Interviewer: The target is a DUF5072 domain-containing protein from Bacilli: MIKKLSFTTVLAAVIKTVKAGTELECYDLVPSDEDYPYYAAEIIGQIPDPSKTMWKERYQIVIHAFADGSNGSVALFEIIDNLAEAMTMAIELPAGYELIMQTPTGVQQIYDEADGSKHAIMGYDFTIFYGFKTKI

The starting nanobody, numbered sequentially along its chain, is: QVKLQQSGGGLVQPGGSLRLSCAASESIASFDKMGWYRQAPGNQRELVATIGGKGKITYADSVKGRFTISRDNAKNTVYLQMNNLEPGDTAVYYCNLQRREPSLRLFEYWGQGTQVTVSS

Modelled complex:
Amino acid sequence: MIKKLSFTTVLAAVIKTVKAGTELECYDLVPSDEDYPYYAAEIIGQIPDPSKTMWKERYQIVIHAFADGSNGSVALFEIIDNLAEAMTMAIELPAGYELIMQTPTGVQQIYDEADGSKHAIMGYDFTIFYGFKTKI
Amino acid sequence: QVKLQQSGGGLVQPGGSLRLSCAASESIASFDKMGWYRQAPGNQRELVATIGGKGKITYADSVKGRFTISRDNAKNTVYLQMNNLEPGDTAVYYCNLQRREPSLRLFEYWGQGTQVTVSS
């Protein structure tokens, strides 16, 4: 039997890459009382993407960026750019799984939040190989 | 809908004290930030004090040492104790509660406002 990579493992790999590349916190669950800036990551979808010979899964992830808004969008745009740079580095996967493609899907939304902070949502897709198809 | 009911304002002499209360229709333990703002006529609304979901407190410089924010989760109420009041503290005081929803968007709720007047 061939097992696709769990959501938990994919999300943890993304969080690790964001933290290492940006030197900011990246949460799965944003805690109260945290000072800006920081990121949060969530999985929003999963799509089978096999080829004739390979089992592959495309994981759809968004990364939220939160920044102080007292100087307009400057702080937010800085951490958007830093994230884009960090995500030029491939996420690390356990043995038996291979990253086929890591693709930014763009800035999806930018919000002004009630506390005056700025909030952006950036999309990323990860196509991950998890085994060869059986010859029939 | 979250509803906030304020009480405790009024007229007081300089040097006096008041305690403002803000009672929520839901558990205040679910909110990420709670606070008090004030607005004098012709001025912008300004921050007075906040208390976060884990208890982090901030004060405006103009009220430090005179005002104390607190909360009582059992009563779903946020308080502002105002001591040594000055004429410059005269304003309408608003409570504000903020909660991050599962969407990660931040929502806020306002009380109706309570007048505080400091006059001899």

Designer: Every structure and outcome here is a computed prediction, with no experimental confirmation.

Interviewer: True or false: changing the binder's Leu104 to Tyr and Arg105 to Trp would cost it some predicted binding.

Designer: True, much of it is lost. In the incumbent's CDR3 loop, Leu104 rests against target His64 and Phe66, while Arg105 lies on target Tyr111 and forms a salt bridge with Glu113. The mutant adds bulk and removes that charge, but has no reliable pose to show which matters.

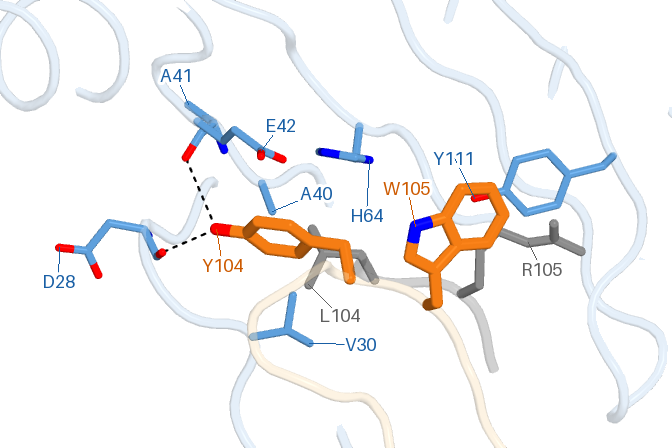
Leu104 to Tyr and Arg105 to Trp near target His64 and Tyr111, with old side chains gray, new ones orange and target residues blue. Throughout, dashed lines are the polar contacts of just the one model drawn; the discussion ignores those that don't recur across predictions.

Interviewer: Is modelled binding impaired by Arg100 to Phe with Leu104 to Phe?

Designer: Yes, severely. Arg100, also in CDR3, touches target Val30 and Phe66 and hydrogen-bonds to Tyr36 and Tyr38. Phenylalanine cannot supply those bonds, which may be why this mutant finds no convincing placement.

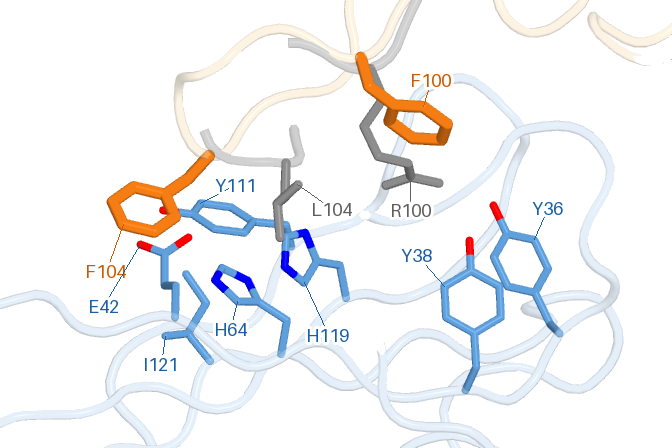
Arg100 to Phe and Leu104 to Phe, overlaid on the earlier pose, near target Tyr36, Tyr38 and His64.

Interviewer: True or false: Gly55 to Tyr with Leu106 to Val would boost predicted affinity.

Designer: False; it falls sharply. Gly55 in CDR2 bonds through its backbone to target Asp33. Leu106 in CDR3 does likewise to target Glu113, and also touches Asp115. Tyrosine might crowd CDR2, though the mutant's pose is too uncertain to tell.

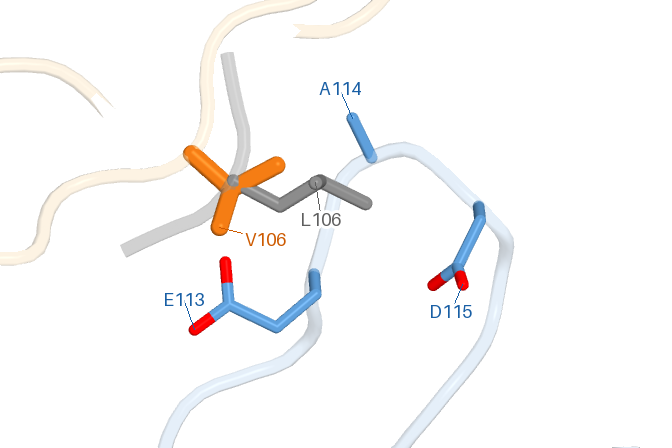
Leu106 to Val, overlaid on the earlier pose, beside target Glu113, Ala114 and Asp115.

Interviewer: Does Gly55 to Asp with Leu104 to Pro make the modelled binder stick better?

Designer: No, predicted binding is far worse, with no dependable pose. Plausibly the new aspartate repels target Asp33, or proline distorts CDR3 beside target His64 and Phe66.

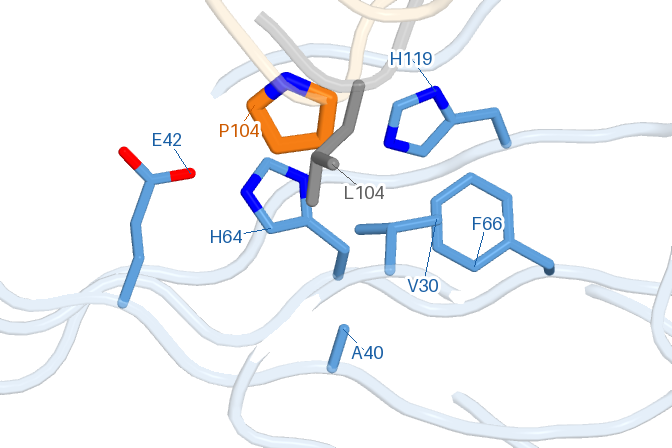
Leu104 to Pro near target Glu42, His64 and Phe66.

Interviewer: Is Asp32 to Thr with Pro102 to Leu a downgrade from the incumbent?

Designer: Yes, a predicted downgrade. In CDR1, threonine touches target Ser32 without the hydrogen bond aspartate makes. In CDR3, leucine loses proline's glancing contact with target Glu42. Binder Lys54 gains a salt bridge to target Glu34 but no longer leans on Ser32, and binder Gly55 and Lys56 lose contacts with target Asp33.

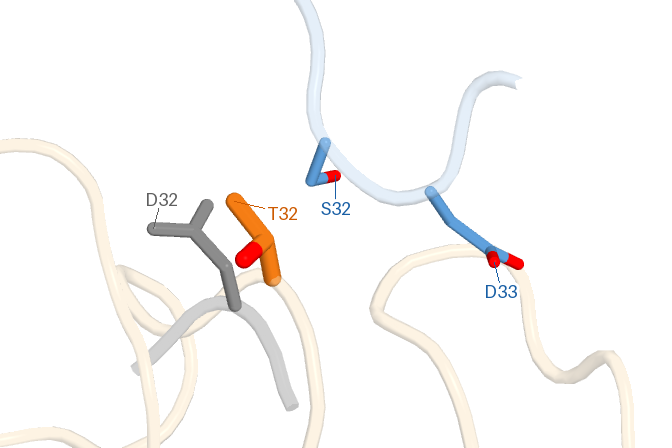
Asp32 to Thr beside target Ser32 and Asp33.

Interviewer: True or false: Leu104 to His with Leu106 to Ile would sacrifice some predicted binding.

Designer: False; it gains, and this mutant becomes the incumbent. His104 still sits against target His64 and Phe66 and adds a hydrogen bond to Glu42, which leucine's side chain cannot make. Ile106 keeps the old contacts, while binder Arg100 loses its bond to target Tyr36. The new bond may explain the gain, but neither change is tested alone.

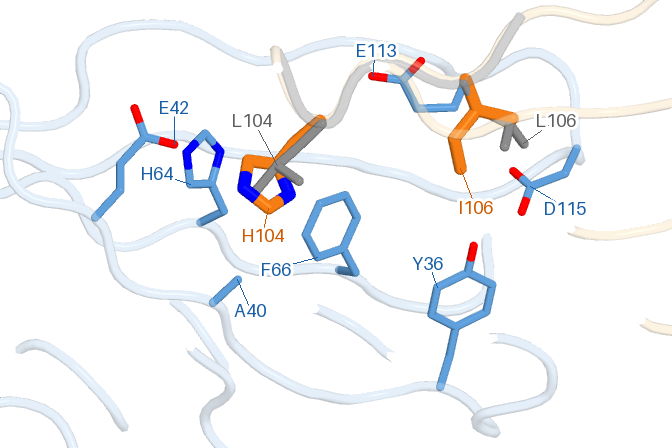
Leu104 to His and Leu106 to Ile among target Glu42, His64, Phe66 and Glu113.

Interviewer: Is computed binding impaired by Gly53 to Asn with Phe107 to Val?

Designer: Yes, greatly. Asn53 keeps its backbone bond to target Asp33, but its CDR2 neighbours Gly55 and Lys56 lose theirs, suggesting the loop needs glycine's flexibility. In CDR3, valine also gives up a faint contact with target Ala114.

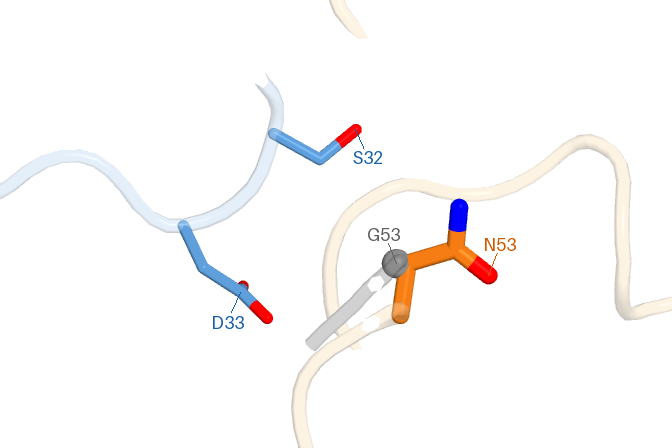
Gly53 to Asn beside target Ser32 and Asp33.

Interviewer: True or false: Arg100 to Phe with His104 to Leu would raise predicted affinity.

Designer: False; it drops steeply, and no trustworthy pose emerges. The old side chains hydrogen-bond to target Tyr38 and Glu42 respectively, and nonpolar contact probably cannot replace that.

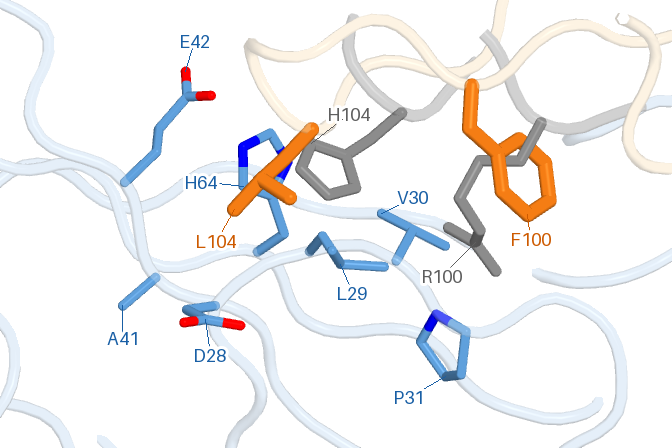
Arg100 to Phe and His104 to Leu near target Val30, Glu42 and His64.

Interviewer: Does Arg100 to Lys with Arg105 to Asn tighten modelled binding?

Designer: No, it becomes much weaker, with the pose unresolved. Lysine keeps the charge but lacks arginine's flat, branched tip, which may suit target Val30 and Tyr38. Asparagine is short and neutral, so cannot form the salt bridge to target Glu113.

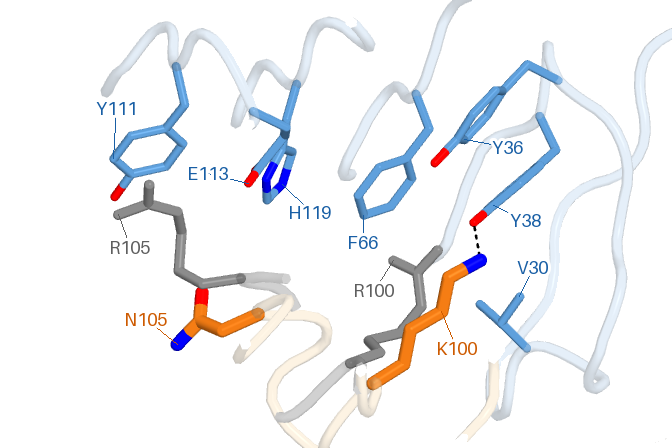
Arg100 to Lys and Arg105 to Asn near target Tyr38, Tyr111 and Glu113.

Interviewer: Should Gln98 to Arg with His104 to Leu count as a downgrade?

Designer: Yes, a large one in the prediction. Arg98 in CDR3 merely touches target Asp115, as glutamine does. Leu104 stays against target His64 and Phe66 but forfeits the Glu42 bond. Farther away, CDR2 loses contacts with target Asp33, so the binder may sit differently.

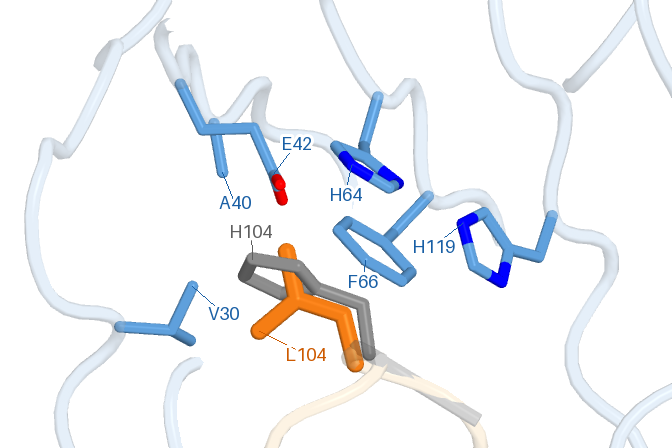
His104 to Leu near target Glu42, His64 and Phe66.

Interviewer: True or false: Gly53 to Met with Arg100 to Gln would cost predicted binding.

Designer: True, a great deal, and the mutant cannot be placed reliably. Methionine may disturb the backbone holding target Asp33, while the shorter, uncharged glutamine may miss target Tyr38.

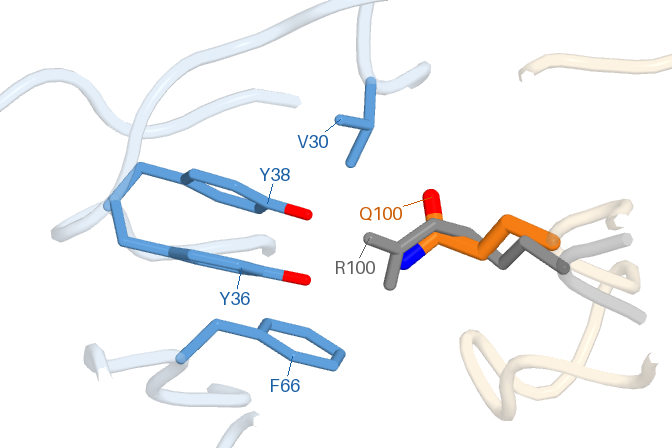
Arg100 to Gln near target Val30, Tyr38 and Phe66.

Interviewer: Is modelled binding impaired by Gln98 to Lys with Arg105 to Met?

Designer: Yes, badly. Lysine could in principle pair with target Asp115, which glutamine touches, but methionine removes the charge facing target Glu113. Without a credible pose, the cause stays open.

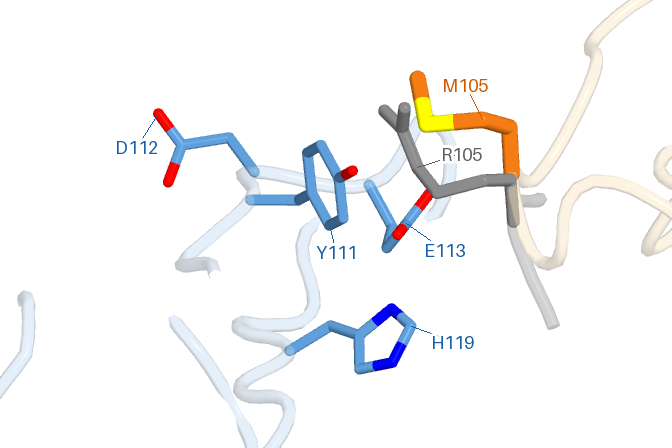
Arg105 to Met, overlaid on the earlier pose, beside target Tyr111 and Glu113.

Interviewer: True or false: Gln98 to Arg with Ile106 to Phe would boost predicted affinity.

Designer: True, it goes up, making this the incumbent. Arg98 now forms a salt bridge with target Asp115, as does binder Lys33, and framework Tyr37 settles against target Ala114 and Asp115. Phe106 lies against target Phe66 and Glu113, giving up isoleucine's backbone bond and Asp115 contact.

Meanwhile, binder Arg100 and His104 leave target Phe66, and binder Asp32 loses its bond to target Ser32. Arg98 makes no salt bridge alongside Leu104 and Ile106, so its value seems to depend on the surrounding loop.

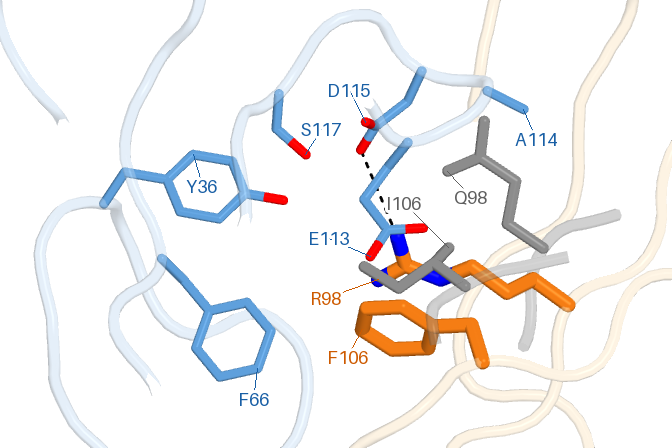
Gln98 to Arg and Ile106 to Phe near target Phe66, Glu113 and Asp115.

Interviewer: On this incumbent, does Arg100 to Phe with His104 to Leu improve the modelled grip?

Designer: No, predicted binding is far worse and the pose uncertain. Here Arg100 bonds to target Tyr38, while His104 bonds to the backbone of target Asp28 and touches Ala40 and His64. Again, losing polar side chains is the likely problem.

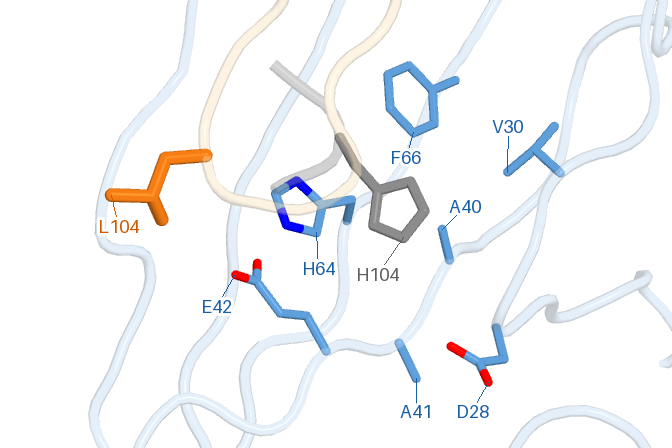
His104 to Leu, overlaid on the earlier pose, near target Asp28, Ala40 and His64.

Interviewer: Is the mutant with Asp32 to Lys and Lys33 to Val a downgrade?

Designer: Yes, a steep predicted downgrade, with no settled pose. Binder Asp32 only grazes target Asp33, whereas binder Lys33 pairs with target Asp115. Losing that salt bridge is a plausible cause, though the charge reversal could contribute.

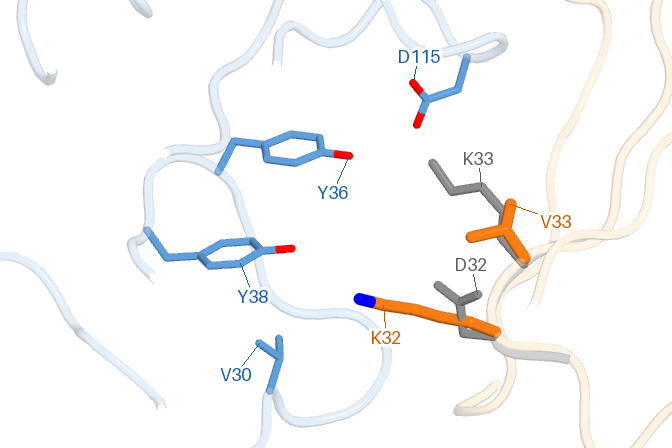
Asp32 to Lys and Lys33 to Val, overlaid on the earlier pose, near target Tyr36 and Asp115.

Interviewer: Which design is best overall?

Designer: The one carrying Gln98 to Arg, Leu104 to His and Leu106 to Phe, predicted to bind far better than the start: QVKLQQSGGGLVQPGGSLRLSCAASESIASFDKMGWYRQAPGNQRELVATIGGKGKITYADSVKGRFTISRDNAKNTVYLQMNNLEPGDTAVYYCNLRRREPSHRFFEYWGQGTQVTVSS

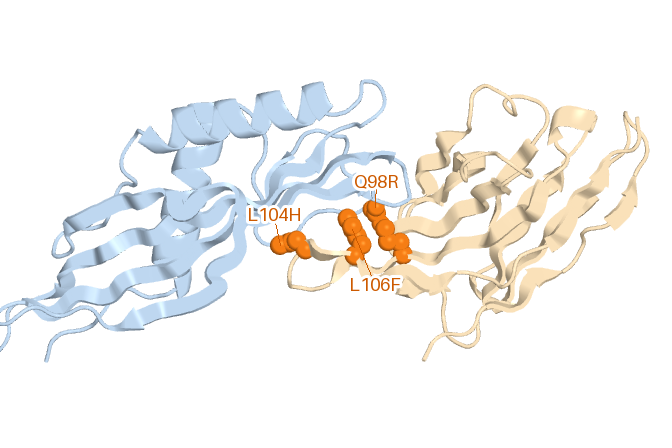
The final complex, target pale blue and binder pale orange, with changed side chains as orange spheres.

Interviewer: What does this target want from a binder?

Designer: The predictions favor positive charges and hydrogen-bond donors facing its acidic loops. Binder Lys33 and Arg98 meet target Asp115, binder Lys56 meets target Asp35, and the CDR2 backbone, with glycines at 53 and 55, holds target Asp33.

Across the target's strands, they favor side chains that combine close contact with hydrogen bonding: Arg100 at target Val30 and Tyr38, and His104 by target Ala40 and His64. Binder Arg105 ends up bonded to target Gln109 and Tyr111, and the aromatic Phe106 lies against target Phe66.

They argue against replacing those glycines, substituting the arginines at 100 and 105, or making positions 33 and 104 nonpolar. Since the changes all come in pairs, each single-position preference remains an inference.